# Editing a minibinder against an HPt domain-containing protein

The surface this binder covers is mostly helical, with nonpolar side chains bordered by acidic and other polar residues and a short loop. It belongs to a bacterial HPt domain-containing protein, and the sequence given may be a single domain of it.

Target sequence: MQIQNLADNLGLDVEDFNEVFEIYRETTSSDLEELKRALDQGDAEKVHQKAHSIKGASGNLGLNELFELAKEIDDSARVNSLNGLESLVQAFYEKYERLVEEFGKGS

Starting design, an 89-residue minibinder: MKEKIEEIIKVLEELIEKYGDNAVKRIMIFILRKIIEDGKVTKEQKEALLRMIENEVAEAEKYPGEDEAWLLAKLRVLLRILEKLFEAL

Predicted complex (target, then binder):
């Protein structure tokens, strides 16, 4: 995934896109913590709320793999189906952490 | 143009304060401030901002709160202001 192409899609240079990505990272890290906690508690509404937020942010930045995973989690939680979501959340987290490392401002 | 964009930013900041922070509103504010700083807006920026507002409207329609009508009205006004502003530019 090429950072220049993502920046171009928002009408930003790479430096400005790095600022936007940091906003995404801060909020998505918080949303993932809440989502994991809600999943452990069986709270499908909260899982849906947080997955939907992550899905929207990922999609608007053009992070398609993360968008698709979040969409799958969101769609299942929306119909109160939490079975198997732990593996999807783990897959999201692994791809997310790899992306943060690839775009990392502090790496 | 600047005055209208500043108005939009103020409403987004109010929404963040009242309903909590989210990435999309913060990103919109960042892009809007970049437009003021540059004195111009690109097609890609217009499209991104309109899409983000449309998504916020859809989100508000799905997660009703006690102030849902007020929130939705504010977001629809923002969408209308943005559309009109970008037609003029």
């Amino acid at each position: 995934m090429q950072i220049q192409n993502l920046a171009d899609n928002l009408g930003l240079d790479v430096e400005d896109f790095n600022e936007v990505f940091e906003i995404y990272r801060e909020t998505t890290s918080s949303d993932l913590e809440e989502l994991k906690r809600a999943l452990d508690q069986g709270d499908a509404e909260k899982v849906h709320q947080k997955a939907h937020s992550i899905k929207g942010a990922s999609g608007n930045l053009g992070l398609n793999e993360l968008f698709e995973l979040a969409k799958e989690i969101d769609d299942s939680a929306r119909v109160n189906s939490l079975n198997g979501l732990e593996s999807l959340v783990q897959a999201f987290y692994e791809k997310y952490e790899r992306l943060v490392e690839e775009f990392g401002k502090g790496s | 143009m600047k005055e209208k964009i500043e108005e939009i930013i103020k409403v987004l900041e109010e929404l963040i304060e009242k309903y909590g922070d989210n990435a999309v509103k913060r990103i919109m504010i960042f892009i809007l401030r970049k437009i003021i700083e540059d004195g111009k807006v690109t097609k890609e920026q217009k499209e991104a901002l309109l899409r983000m507002i449309e998504n916020e409207v859809a989100e508000a329609e799905k997660y009703p709160g006690e102030d849902e009508a007020w929130l939705l009205a504010k977001l629809r006004v923002l969408l209308r202001i943005l559309e009109k502003l970008f037609e003029a530019l």

Every structure and outcome here is a model's prediction, and none has been checked by experiment.

The binder starts out facing the target with its second and third helices. Each variant is built from the best design so far, called the working design, and compared with it. Edits carry forward only when the variant is predicted to do better. A numbered position always refers to the binder.

## The middle of helix 2 and the scaffold

Let's talk about I to F at position 27, made together with W to F at position 70. The pair is predicted to help binding. In helix 2, binder I27 rests against target V20 and I23. F27 keeps both and extends to target Y24, A57 and L61, while binder I31 gains contact with target L12.

Position 70, in helix 4, makes no lasting contact with either side chain. The likeliest explanation is that the ring at position 27 fills a nonpolar hollow more completely, although this variant does not separate the edits. Both enter the working design.

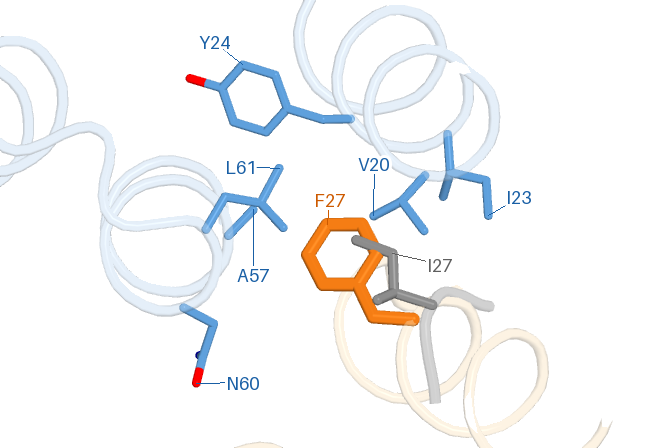
I to F at position 27 among target V20, I23, Y24, A57, N60 and L61, with the old side chain gray, the new one orange and target residues blue. These views use one predicted model apiece and draw its polar contacts as dashes; the discussion ignores those that don't recur across predictions.

The model says V to I at position 11 leaves the interface about as strong as before. Neither side chain engages the target from this site in helix 1. Binder I31 loses its contact with target L12, at no evident cost. The edit is not kept.

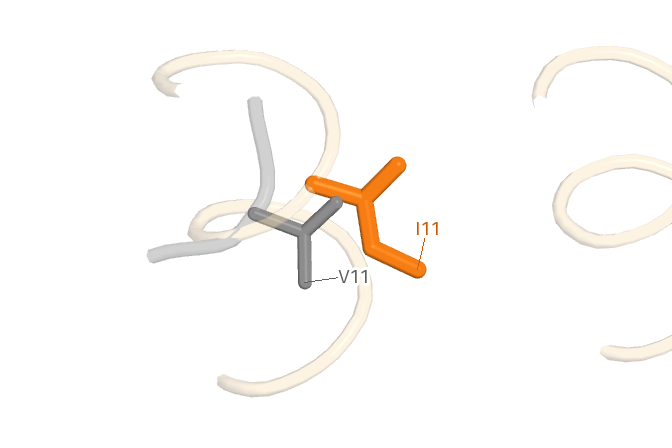
V to I at position 11, with no target residue near enough to draw.

## Across helices 2 and 3

With V to S at position 24, E to Q at position 44 and R to H at position 51, predicted binding trails that of the working design. Binder S24 hydrogen bonds to target N60 where valine simply leans on it, Q44 settles against target N9, and position 51 stays marginal.

Elsewhere, some contacts form, but binder I31 and A48 part from target L12 and L10, and binder E59 loses its hydrogen bond to target H52. Those losses may outweigh the gains. All three edits are dropped.

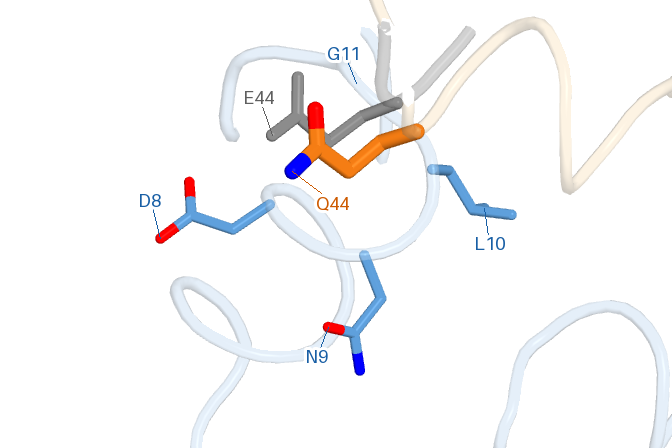
E to Q at position 44 beside target D8, N9, L10 and G11.

Grafting F to R at position 30 and A to I at position 48 onto the working design greatly loosens its predicted grip, and the model cannot place the binder reliably. Beforehand, binder F30 lies across target L12, D16, E19 and V20, and A48 meets target L10. Arginine may cover that patch poorly despite the nearby acids, or isoleucine may crowd a small space. Neither is kept.

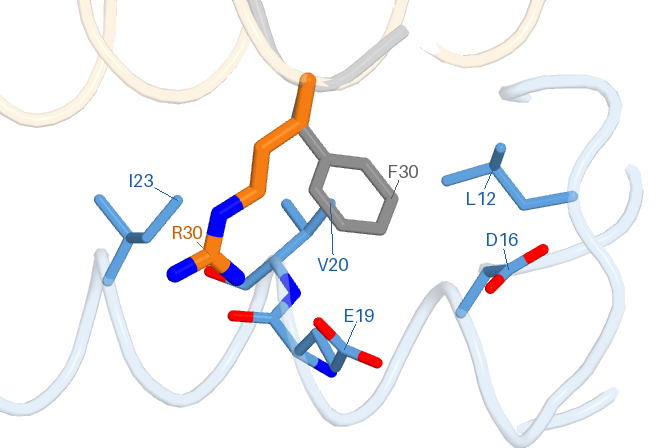
F to R at position 30, overlaid on the earlier pose with target L12, D16, E19, V20 and I23.

The interaction made with E to Y at position 59 keeps roughly the computed strength of the working design. In helix 3, glutamate touches target H52 and hydrogen bonds to it. Tyrosine gives up the bond but lies against both target H48 and H52, apparently an even trade. E59 stays.

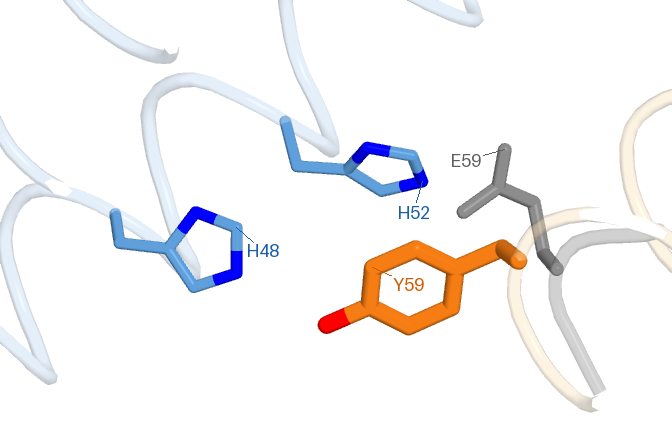
E to Y at position 59 near target H48 and H52.

Status of R to E at position 26, Q to I at position 45 and R to K at position 51: predicted affinity is sharply diminished, with no dependable bound structure. In the working design, binder R26 forms a salt bridge with target E26, Q45 hydrogen bonds to the backbone of target G11, and R51 only skims the surface.

The edits would set acid against acid and remove the side-chain bond to the loop. Either could explain the result, and the variant is discarded.

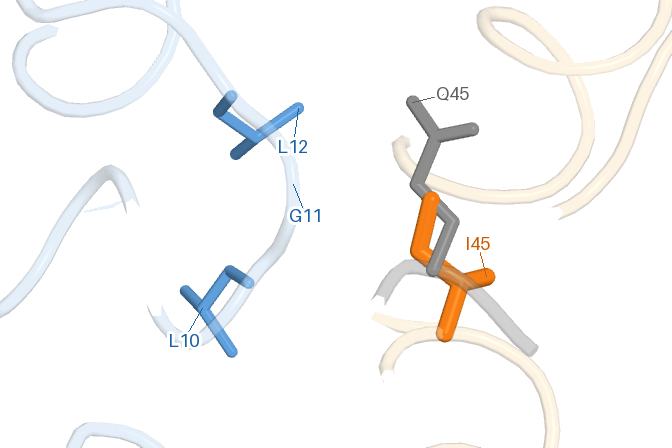
Q to I at position 45, overlaid on the earlier pose with target L10, G11 and L12.

Next come K to R at position 34 and R to L at position 51, which together hurt predicted binding. Binder R34 preserves lysine's salt bridge to target D16. Binder L51 grazes target N60, whereas arginine also brushes target N9 and L10. Such small differences do not explain the decline. The working design stands.

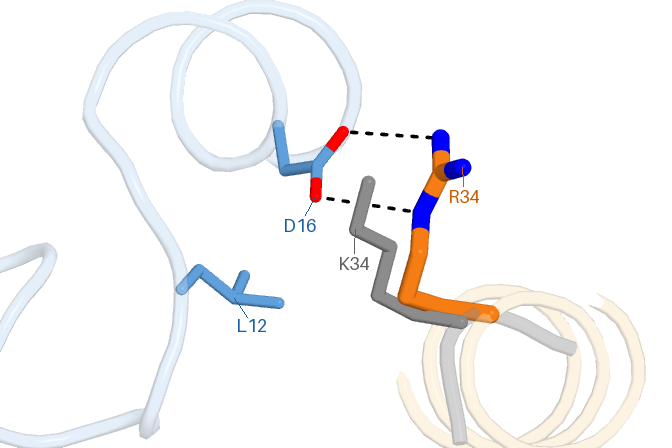
K to R at position 34 next to target L12 and D16.

The model says V to E at position 24 with F to A at position 30 severely weakens the interface, leaving no trustworthy arrangement of the two chains. Alanine removes the ring that covers target L12, D16, E19 and V20, while glutamate puts a charge where valine meets target N60. Lost packing and a partly buried charge are both plausible causes. Neither edit carries forward.

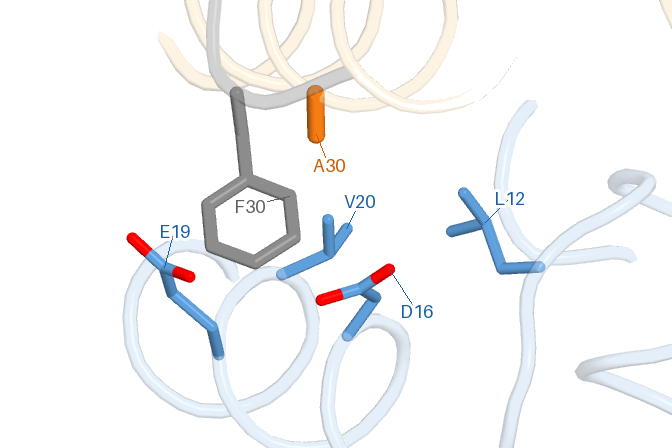
F to A at position 30 opposite target L12, D16, E19 and V20.

## Helix 1, behind the binding face

With I to L at position 16, predicted binding surpasses that of the working design. Neither residue holds a contact with the target, so the contacts offer no explanation. Leucine generally suits a helix better than isoleucine and may steady the binder's fold, but that is an inference. L16 joins the working design.

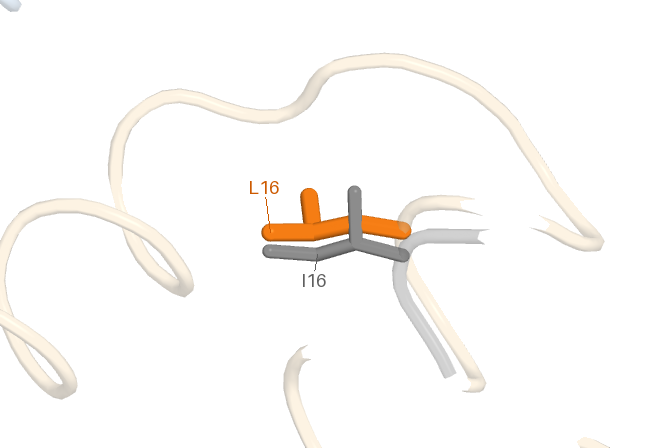
I to L at position 16, with no target residue within drawing range.

## Target H52 and the face of binder helix 2

Grafting E to R at position 59 onto the working design leaves its modelled grip essentially unchanged. Arginine still lies against target H52, without glutamate's hydrogen bond. As tyrosine is also tolerated, neither that bond nor the negative charge seems essential. The edit is not adopted.

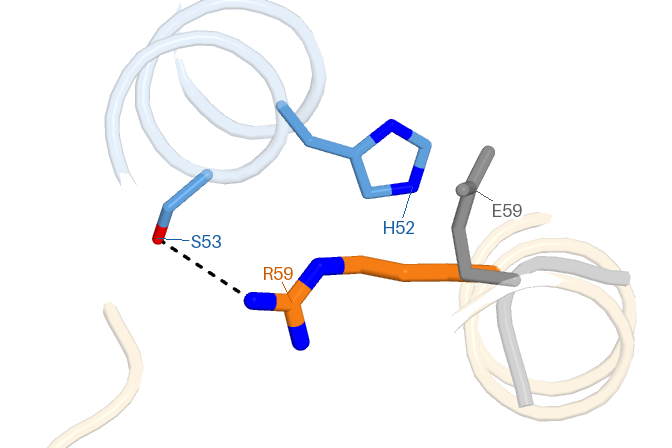
E to R at position 59 beside target H52 and S53.

The interaction made with F to H at position 30, I to L at position 31 and E to D at position 59 loses computed strength. Binder H30 gains a hydrogen bond to target E19 but no longer covers target L12 and D16. L31 sits more firmly on target L12 than isoleucine does, and D59 retains the bond to target H52.

The smaller, more polar ring at position 30 is the main suspect, though it is not tested alone. The variant is set aside.

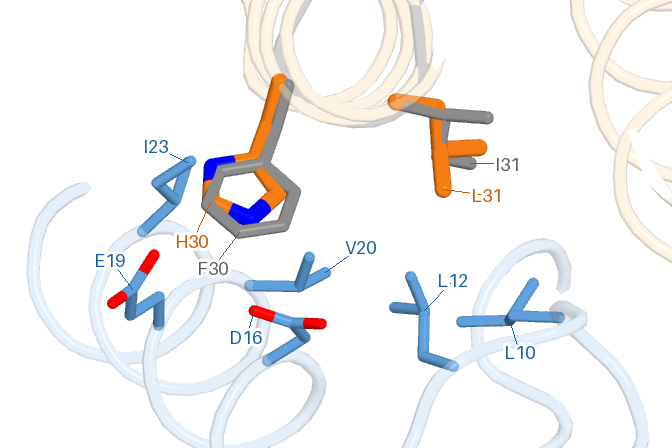
F to H at position 30 and I to L at position 31, with target L10, L12, D16, E19, V20 and I23.

Status of V to R at position 24: predicted affinity is diminished. In the current working design, valine lightly brushes target G56, A57 and N60. Arginine presses on target G56, and target N60 gains contact with binder F27 while losing its hydrogen bond to binder N55. The long, charged chain seems to disturb a site that valine fits. V24 stays.

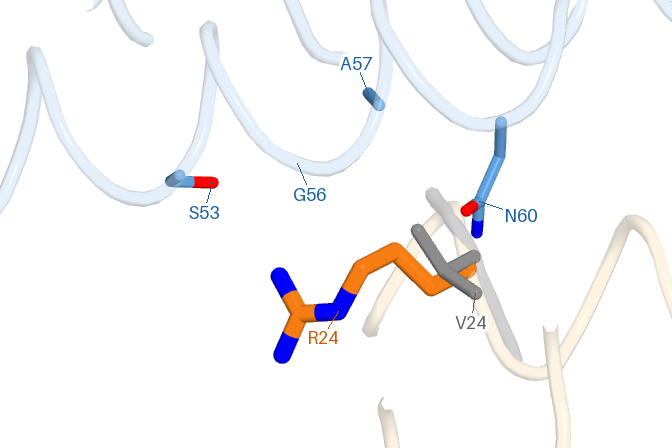
V to R at position 24 near target S53, G56, A57 and N60.

Consider A to T at position 23 with V to L at position 24. The pair badly hurts predicted binding. Binder A23 rests on target T27, but threonine meets target A57 instead, and L24 loses even valine's light contact. This suggests that the extra bulk shifts helix 2. A new salt bridge from binder E59 to target K55 does not make up for the changes, and both edits are dropped.

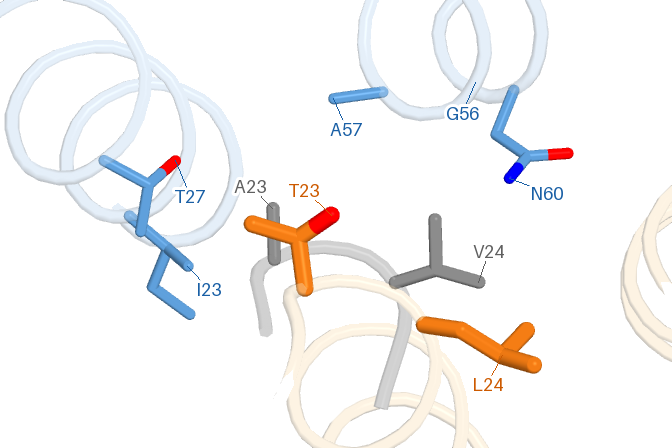
A to T at position 23 and V to L at position 24, with target I23, T27, G56, A57 and N60.

The model says R to A at position 26 with F to L at position 27 greatly weakens the interface, and it finds no convincing complex. Alanine cannot reproduce arginine's contact with target I23 or its salt bridge to target E26. Leucine probably fills less of the hollow around target Y24, A57 and L61. The two effects cannot be separated, and neither edit is kept.

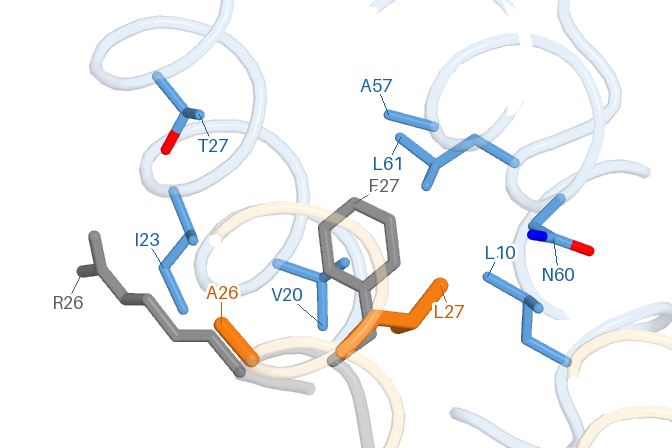
R to A at position 26 and F to L at position 27, with target L10, V20, I23, T27, A57, N60 and L61.

## The rim and the scaffold

With K to Y at position 25, T to S at position 42 and F to E at position 86, computed binding surpasses that of the working design. Position 25 in helix 2 and position 86 near the chain's end stay clear of the interface. Loop position 42 only grazes target G11 before and after, and binder Y63 loses contact with target H48. Nothing in these contacts accounts for the gain. All three edits carry forward.

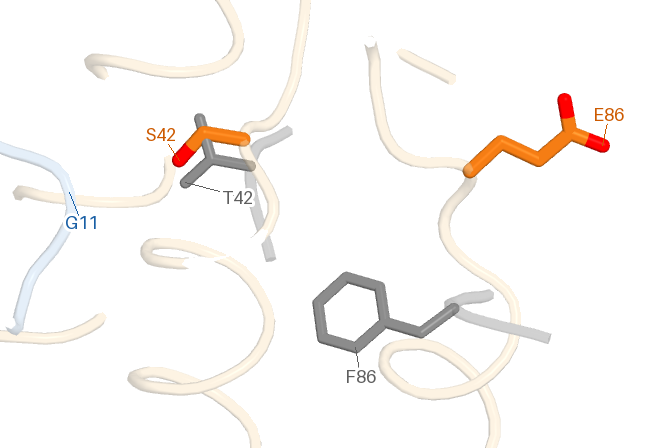
T to S at position 42 and F to E at position 86, shown with target G11.

Grafting V to I at position 11 onto this updated working design again leaves the predicted grip about the same. The position still makes no sustained contact, so the added carbon has nothing on the target to meet. V11 stays.

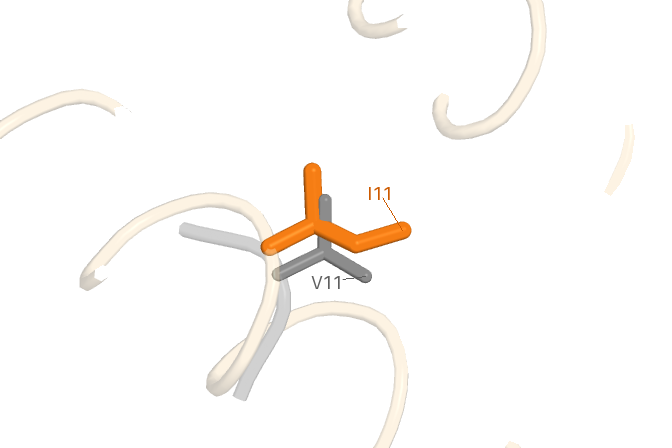
V to I at position 11, where no target residue is close enough to appear.

## Around target V20, Y24 and L61

The interaction made with F to E at position 27 and E to Q at position 44 loses predicted strength. Binder E27 still reaches target V20, A57 and L61 but leaves target I23 and Y24. It hydrogen bonds to target N60, which loses its bond to binder N55. Position 44 remains peripheral. A carboxylate in nonpolar surroundings is the likely cost, and the variant is dropped.

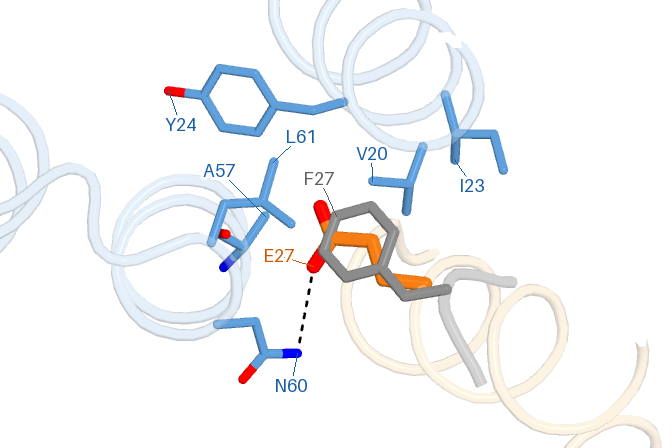
F to E at position 27 among target V20, I23, Y24, A57, N60 and L61.

Status of F to I at position 27 with L to F at position 85: expected affinity is diminished. Isoleucine holds target V20 and I23 but falls short of target Y24, A57 and L61, while position 85 stays off the interface. Binder F70 is still present, which supports the idea that F27 drives the earlier gain, though F85 could contribute to this loss. Neither edit is kept.

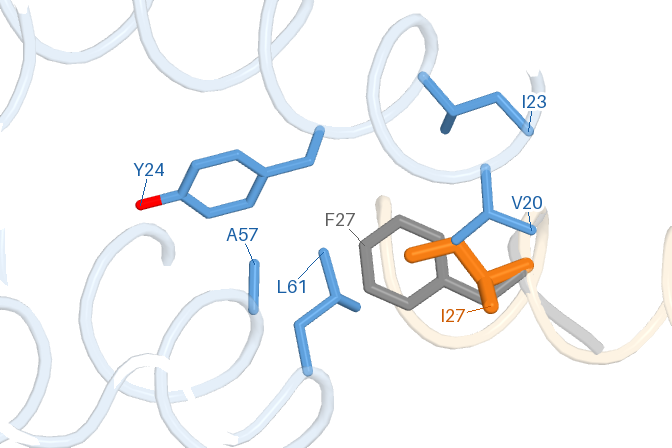
F to I at position 27 with target V20, I23, Y24, A57 and L61.

Let's talk about R to Y at position 26, F to S at position 27 and I to V at position 31. Together they severely hurt predicted binding. Binder Y26 still touches target I23 but has no salt bridge to target E26. S27 scarcely reaches target V20 and L61, while V31 maintains contact with target L12. The vacated hollow and missing charge pair probably both matter. The working design stands.

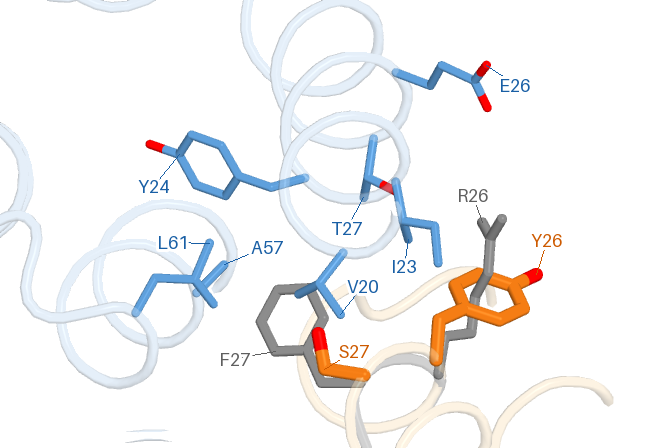
R to Y at position 26 and F to S at position 27, with target V20, I23, Y24, E26, T27, A57 and L61.

## The whole interface

The best design overall carries L16, Y25, F27, S42, F70 and E86. It is predicted to bind far better than the starting design, and its interface is modelled with confidence.

Final sequence: MKEKIEEIIKVLEELLEKYGDNAVYRFMIFILRKIIEDGKVSKEQKEALLRMIENEVAEAEKYPGEDEAFLLAKLRVLLRILEKLEEAL

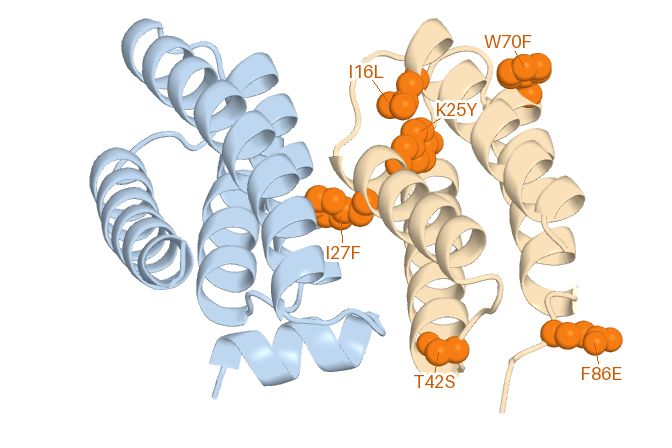
The final complex, with the target pale blue, the binder pale orange and side chains that differ from the start as orange spheres.

For this target, the predictions favor an aromatic core on binder helix 2. Phenylalanine at position 27 fills the hollow lined by target V20, I23, Y24, A57 and L61, and another at position 30 covers target L12, D16, E19 and V20. Every variant that replaces either with a smaller, polar or charged residue fares worse, although each carries other edits too.

Around that core, the favored design has positive side chains at positions 26 and 34, paired with target E26 and D16, and compact nonpolar ones at positions 23, 24 and 48. Amides at positions 45 and 55 hydrogen bond to the target's G11 backbone and N60. Position 59 accepts quite different side chains. Arginine is the cautious choice at position 51, since every variant replacing it loses ground, for reasons the contacts leave unclear.

The predictions argue against adding bulk at positions 23 and 24, removing the positive charge at position 26, or trading aromatic packing for a new hydrogen bond. They also favor some edits away from the interface, such as leucine at position 16, so the supporting scaffold deserves attention as well.